A minibinder for a GNAT family N-acetyltransferase

The target is a GNAT family N-acetyltransferase from Bacillales.

Target sequence: MLEVRKAIISDASQVVAVIKNAEESGFMLFSPGERKVSAEAFAKYIDSINRHDKSGIFVACENEQILGYMIVQNEKPQRIAHRAYVVIGVHSKSRGKGVGKALFTYVIEWAKQISLHRLDLTVIATNEVAINLYKKMGFEIEGIKRDSLFIDGEFVDEYYMSILI

Starting binder: MTLEELKDLALYDILDPETFKEILREAQKLSPEDQKNLDELMQAAYEFRAMINGSPEFSNQDYEEYKEDIKKAMKEEEQ

All structures and binding effects described here are computed rather than measured.

Under D8H/G54S, the predicted affinity of the starting binder, our initial template, falls sharply. Binder D8, on helix 1, forms a salt bridge with target K76 that a mostly neutral histidine is unlikely to maintain, while loop residue G54 only grazes the target. The mutant cannot be placed reliably, so the cause remains uncertain, and the template stands.

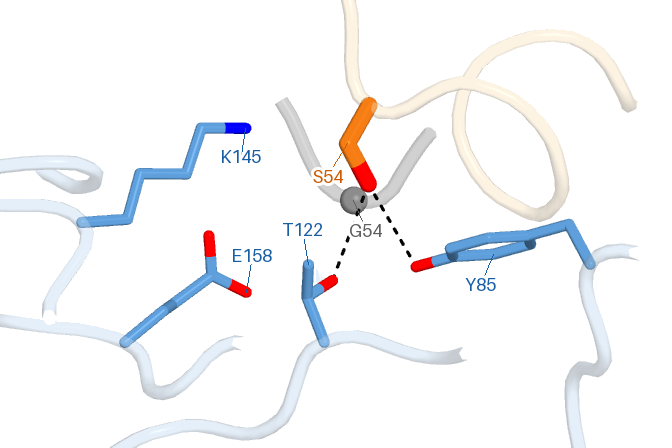
G54S near target Y85, T122, K145 and E158, with the old residue in gray, the new in orange and the target's in blue. Here and below, any dashes link polar atoms that lie close in one sampled model; the discussion ignores those that don't recur across predictions.

In this model, A44I/I52T appears to leave the binder worse at binding the target. On helix 3, I44 adds target V37 and A41 to alanine's contact with Y45, but the smaller, polar T52 keeps target Y85 and loses Q73. Binder E47 also loses its hold on target V37, possibly through crowding by I44. Neither mutation is kept.

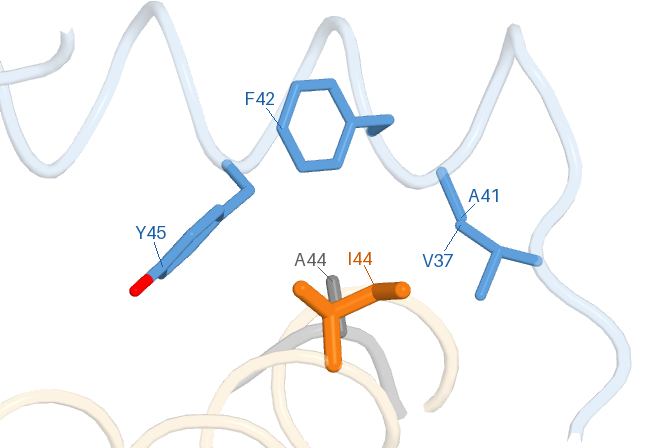
A44I beside target V37, A41, F42 and Y45.

With K7V/Y12F/A44L/P56T, the binder is expected to bind less readily. F12 lacks the hydroxyl that bonded to target S55, and L44 trades target Y45 for V37 and F42. Binder positions 7 and 56 make little contact before or after. Binder E47 again loses its hydrogen bond to the target V37 backbone, hinting that bulk at 44 disturbs its neighbor. The template is unchanged.

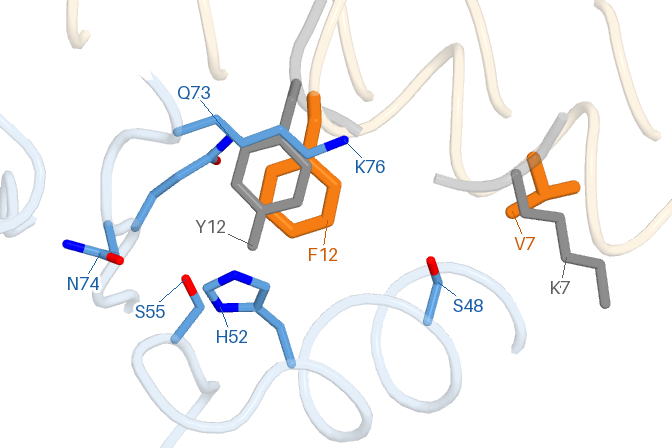
Y12F and K7V with target S48, H52, S55, Q73 and K76.

Under N37Y/F48W/A50W/M51R, computed affinity drops steeply, and the mutant is discarded. No dependable complex emerges. In the template, F48 sits among target I19, V37, F42, Y45 and I71, and M51 rests against target V87. Tryptophan may overfill that hydrophobic pocket and arginine may bury a charge, though the added bulk at binder 37 and 50 could also matter.

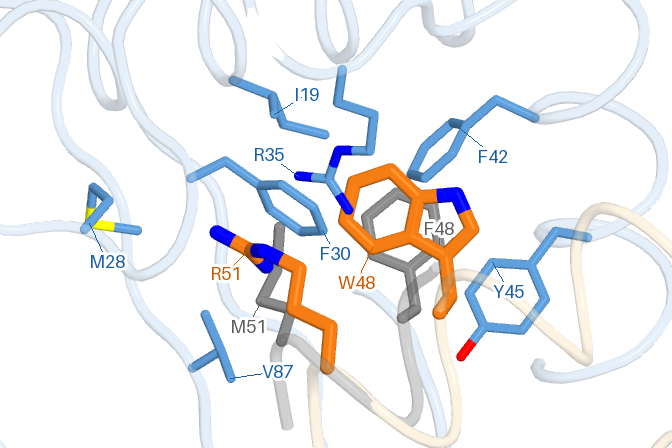
F48W and M51R among target I19, M28, F30, F42, Y45 and V87.

Modelling suggests that E40Q/R49M/S55F/E57Y leaves the binder much worse at binding. It removes the charges that pair binder E40 with target K44 and binder R49 with target E75, and puts aromatic rings at positions that scarcely meet the target. Without a trustworthy structure these effects cannot be separated, and none of the mutations is retained.

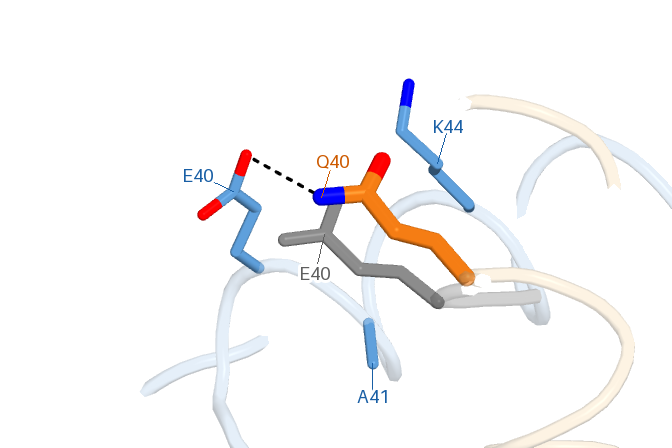
Binder mutation E40Q opposite target E40, A41 and K44.

Carrying K7T/L11I/L41I/M51V, the binder is predicted to bind far less readily. Binder K7 is peripheral, but L11 and L41 both lie against target Y45 and S48, and M51 reaches target V87. Every replacement branches at the beta carbon, which can strain a helix and alter packing. That explanation is tentative, since the binding geometry is unresolved. The template stays.

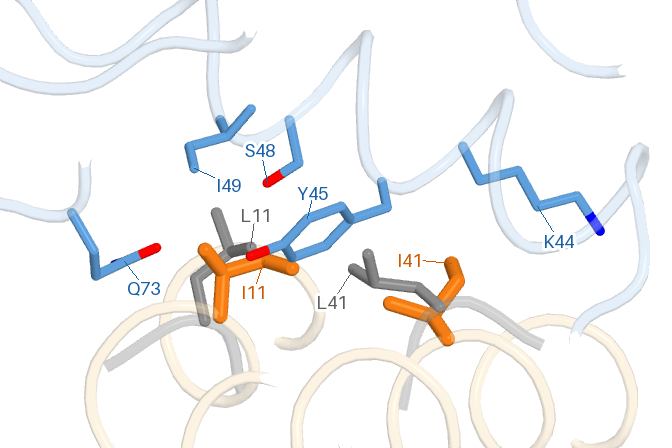
L11I and L41I against target K44, Y45, S48 and I49.

Under Y12T/A44Y/R49Y/I52D, modelled affinity moves far downward. The mutant gives up the ring against target H52 and the charge facing target E75, places a large ring near target Y45, and puts a carboxylate where isoleucine met target Q73 and Y85. Any of these could be costly, but no credible complex is available to decide. All are dropped.

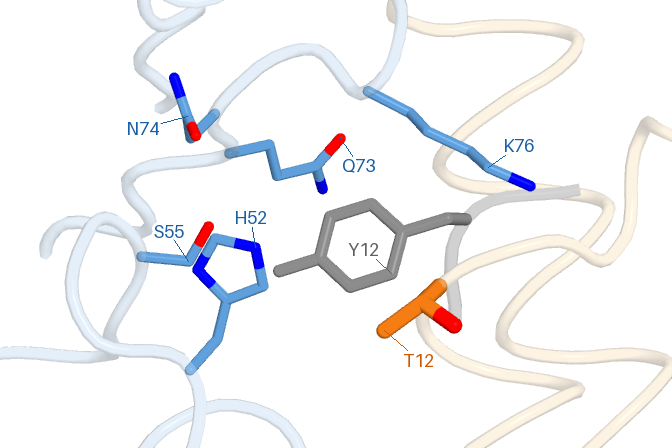
Y12T near target H52, S55, Q73 and K76.

In this model, Y12F/L41M appears to make the binder better at binding, and the mutant becomes the template. F12 loses target S55 and Q73, keeps H52 and K76, and gains E75, so the hydroxyl seems dispensable. The flexible M41 stays against target K44 and S48 but leaves Y45, which binder A45 now touches. Repacking may explain the gain, though neither mutation can be credited alone.

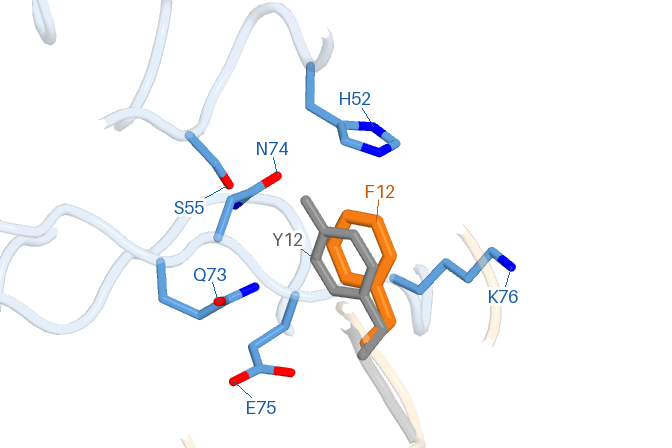
Y12F with target H52, S55, Q73, E75 and K76.

Given E47Y/R49S, the binder is computed to bind less readily. Y47 keeps glutamate's contacts with target R35 and V37, adds I19 and F30, and hydrogen-bonds to E23. The short S49, however, loses both arginine's packing against target Q73 and its salt bridge with E75. That loss plausibly outweighs the new contacts, and the pair is set aside.

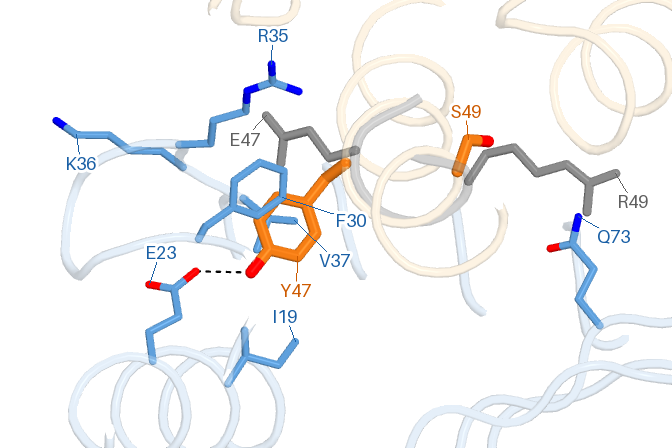
E47Y and R49S with target I19, E23, F30, R35, V37 and Q73.

Under K7S/E47Y, predicted affinity moves upward, and both mutations enter the template. Y47 makes the same contacts as in the preceding mutant, its ring covering nonpolar surface and its hydroxyl meeting target E23, but binder R49 is now intact. The comparison points to R49S as the earlier liability. S7, like the lysine it replaces, only brushes the target, although nearby binder E4 and D8 now engage target R51.

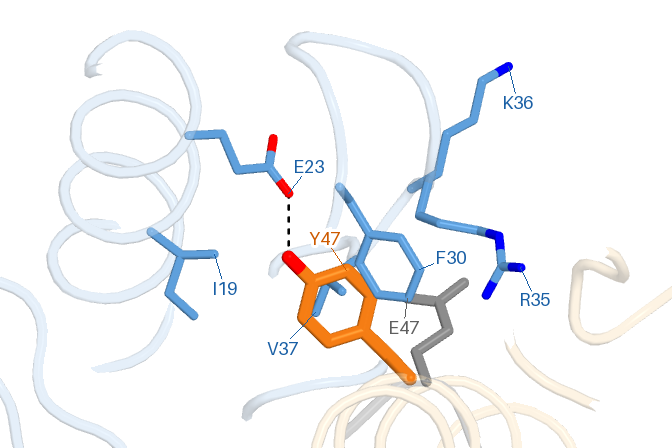
E47Y among target I19, E23, F30, R35 and V37.

As modelled, D16N/N37D leaves the binder worse at binding and is not adopted. Binder loop position 16 has no lasting contact in either form. D37 adds a salt bridge to asparagine's contact with target K44, but binder E40 loses its own bridge to that lysine, suggesting that the acids compete. Binder R49 and M51 also lose packing against target Q73 and M28, respectively.

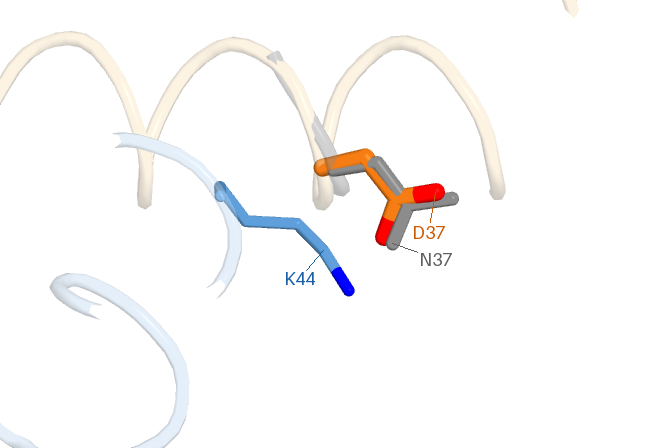
N37D beside target K44.

With L11I/Q43I, the binder is expected to bind less readily, so the template holds. I11 retains target Y45 and I49 but exchanges H52 for S48, while I43 loses glutamine's contact with target A41. Hydrogen bonds to target R51 and R35 disappear elsewhere. Beta branching may again fit these helices poorly.

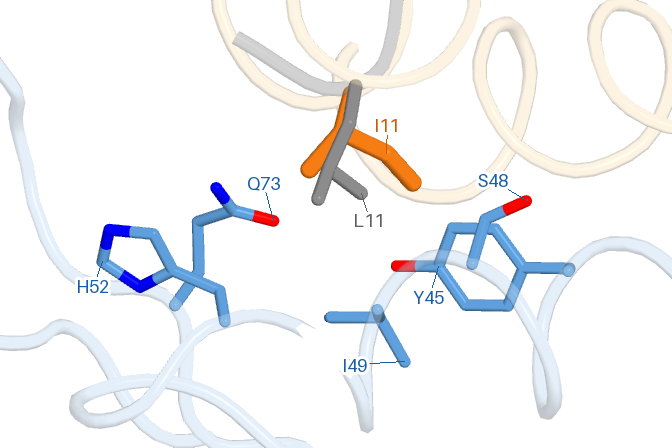
L11I near target Y45, S48, I49 and H52.

Under N37D/E40Q/A44V/Q61K, computed affinity rises, and the whole set is carried forward. D37 again bridges to target K44, but binder Q40 is now neutral and hydrogen-bonds to the target's own E40, which may relieve the competition between acids. V44 adds target F42 to alanine's A41 and Y45, a modest enlargement that seems to fit. Loop residue K61 preserves a backbone hydrogen bond to target R35. The individual contributions remain unknown.

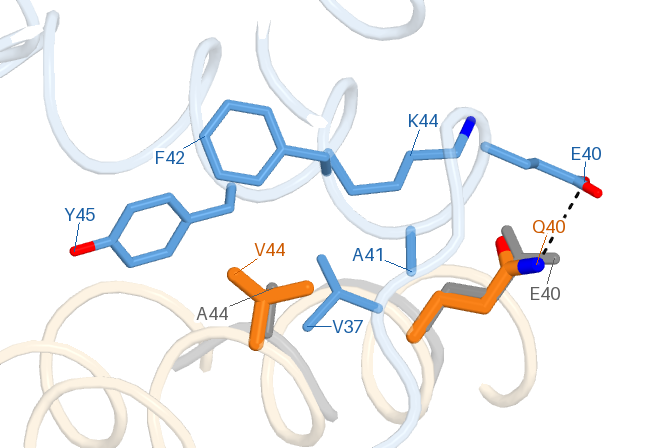
Binder mutations A44V and E40Q with target E40, A41, F42, K44 and Y45.

In this model, D37K/A50V appears to weaken binding. K37 still touches target K44, but like charges now replace the salt bridge. V50 reaches target F30, where alanine made little contact, apparently without offsetting the likely repulsion. Neither mutation is kept.

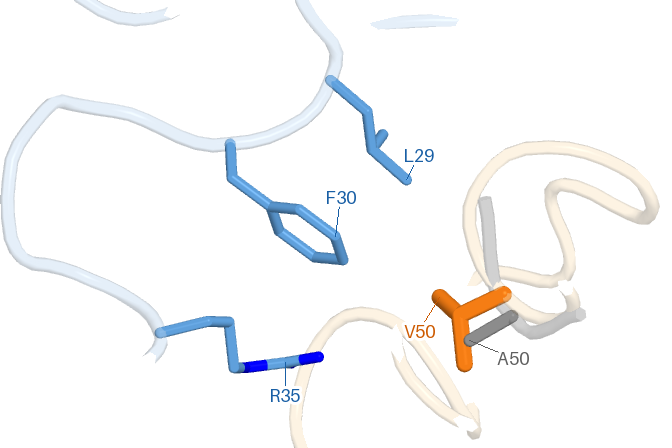
A50V near target L29, F30 and R35.

Bearing R49L/F58A, the binder is predicted to bind much less readily, and the template is retained. L49 still lies against target Q73 but cannot pair with E75. On helix 4, A58 makes a backbone hydrogen bond to target R35, which phenylalanine only skimmed. The missing charge is the likelier cause, although removing the ring could also affect the binder's fold.

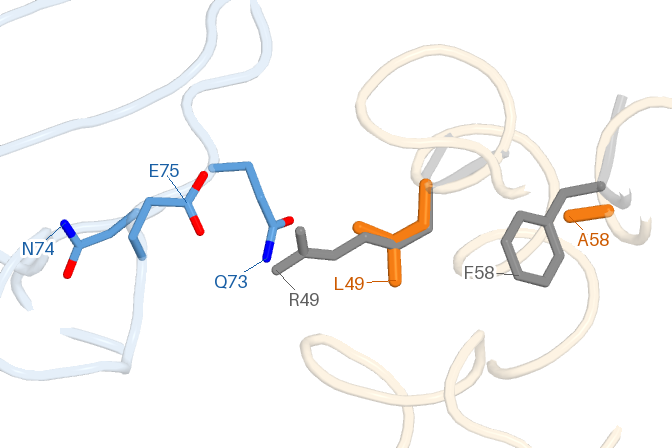
R49L and F58A, with target Q73, N74 and E75.

Under Q40E/R49Y, modelled affinity falls sharply, and the mutant is rejected. Binder E40 regains its bridge to target K44 but loses the hydrogen bond to target E40 and restores an acid beside binder D37. Y49 hardly reaches target Q73 and forfeits the bridge to E75. Both changes may contribute.

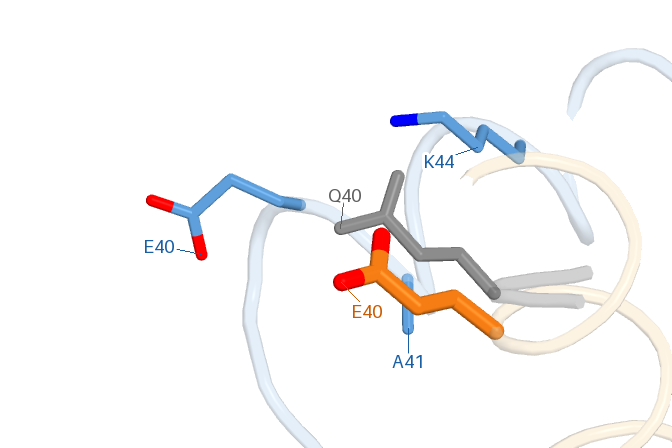
Binder mutation Q40E opposite target E40, A41 and K44.

The best design is therefore K7S/Y12F/N37D/E40Q/L41M/A44V/E47Y/Q61K. It is predicted to bind far better than the starting binder, and its interface is modelled with confidence.

Final binder: MTLEELSDLALFDILDPETFKEILREAQKLSPEDQKDLDQMMQVAYYFRAMINGSPEFSNKDYEEYKEDIKKAMKEEEQ

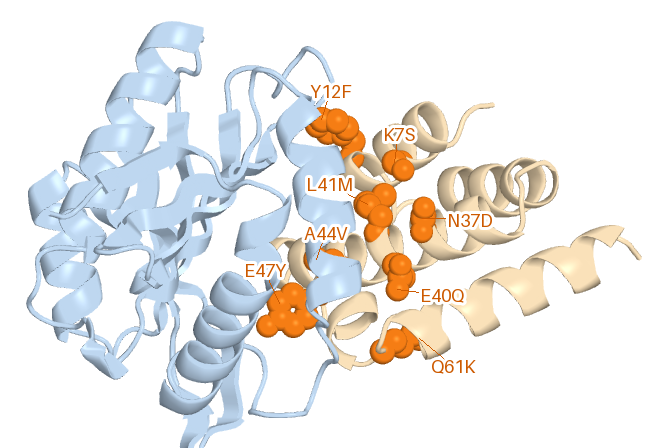
The final complex, with the target in pale blue, the binder in pale orange and the mutated side chains as orange spheres.

The predictions favor a hydrophobic face on binder helix 3, with F48 among target I19, F42, Y45 and I71, and M51 and I52 over target V87. Beside these they favor a flexible methionine at 41, a compact valine at 44, and a tyrosine at 47 that reaches target E23. Helix 1 contributes L11 and F12 around target H52. Among polar contacts, they favor arginine at binder 49 facing target E75, and an acid at binder 37 facing target K44 with a neutral glutamine at binder 40.

The clearest thing to avoid is replacing binder R49, since every mutant that does so is predicted to bind worse. The predictions also disfavor, in the binder, acids at both 37 and 40, lysine at 37, isoleucine at 11, side chains larger than valine at 44, and small polar residues at 52. Each of these preferences is inferred from mutations made in combination.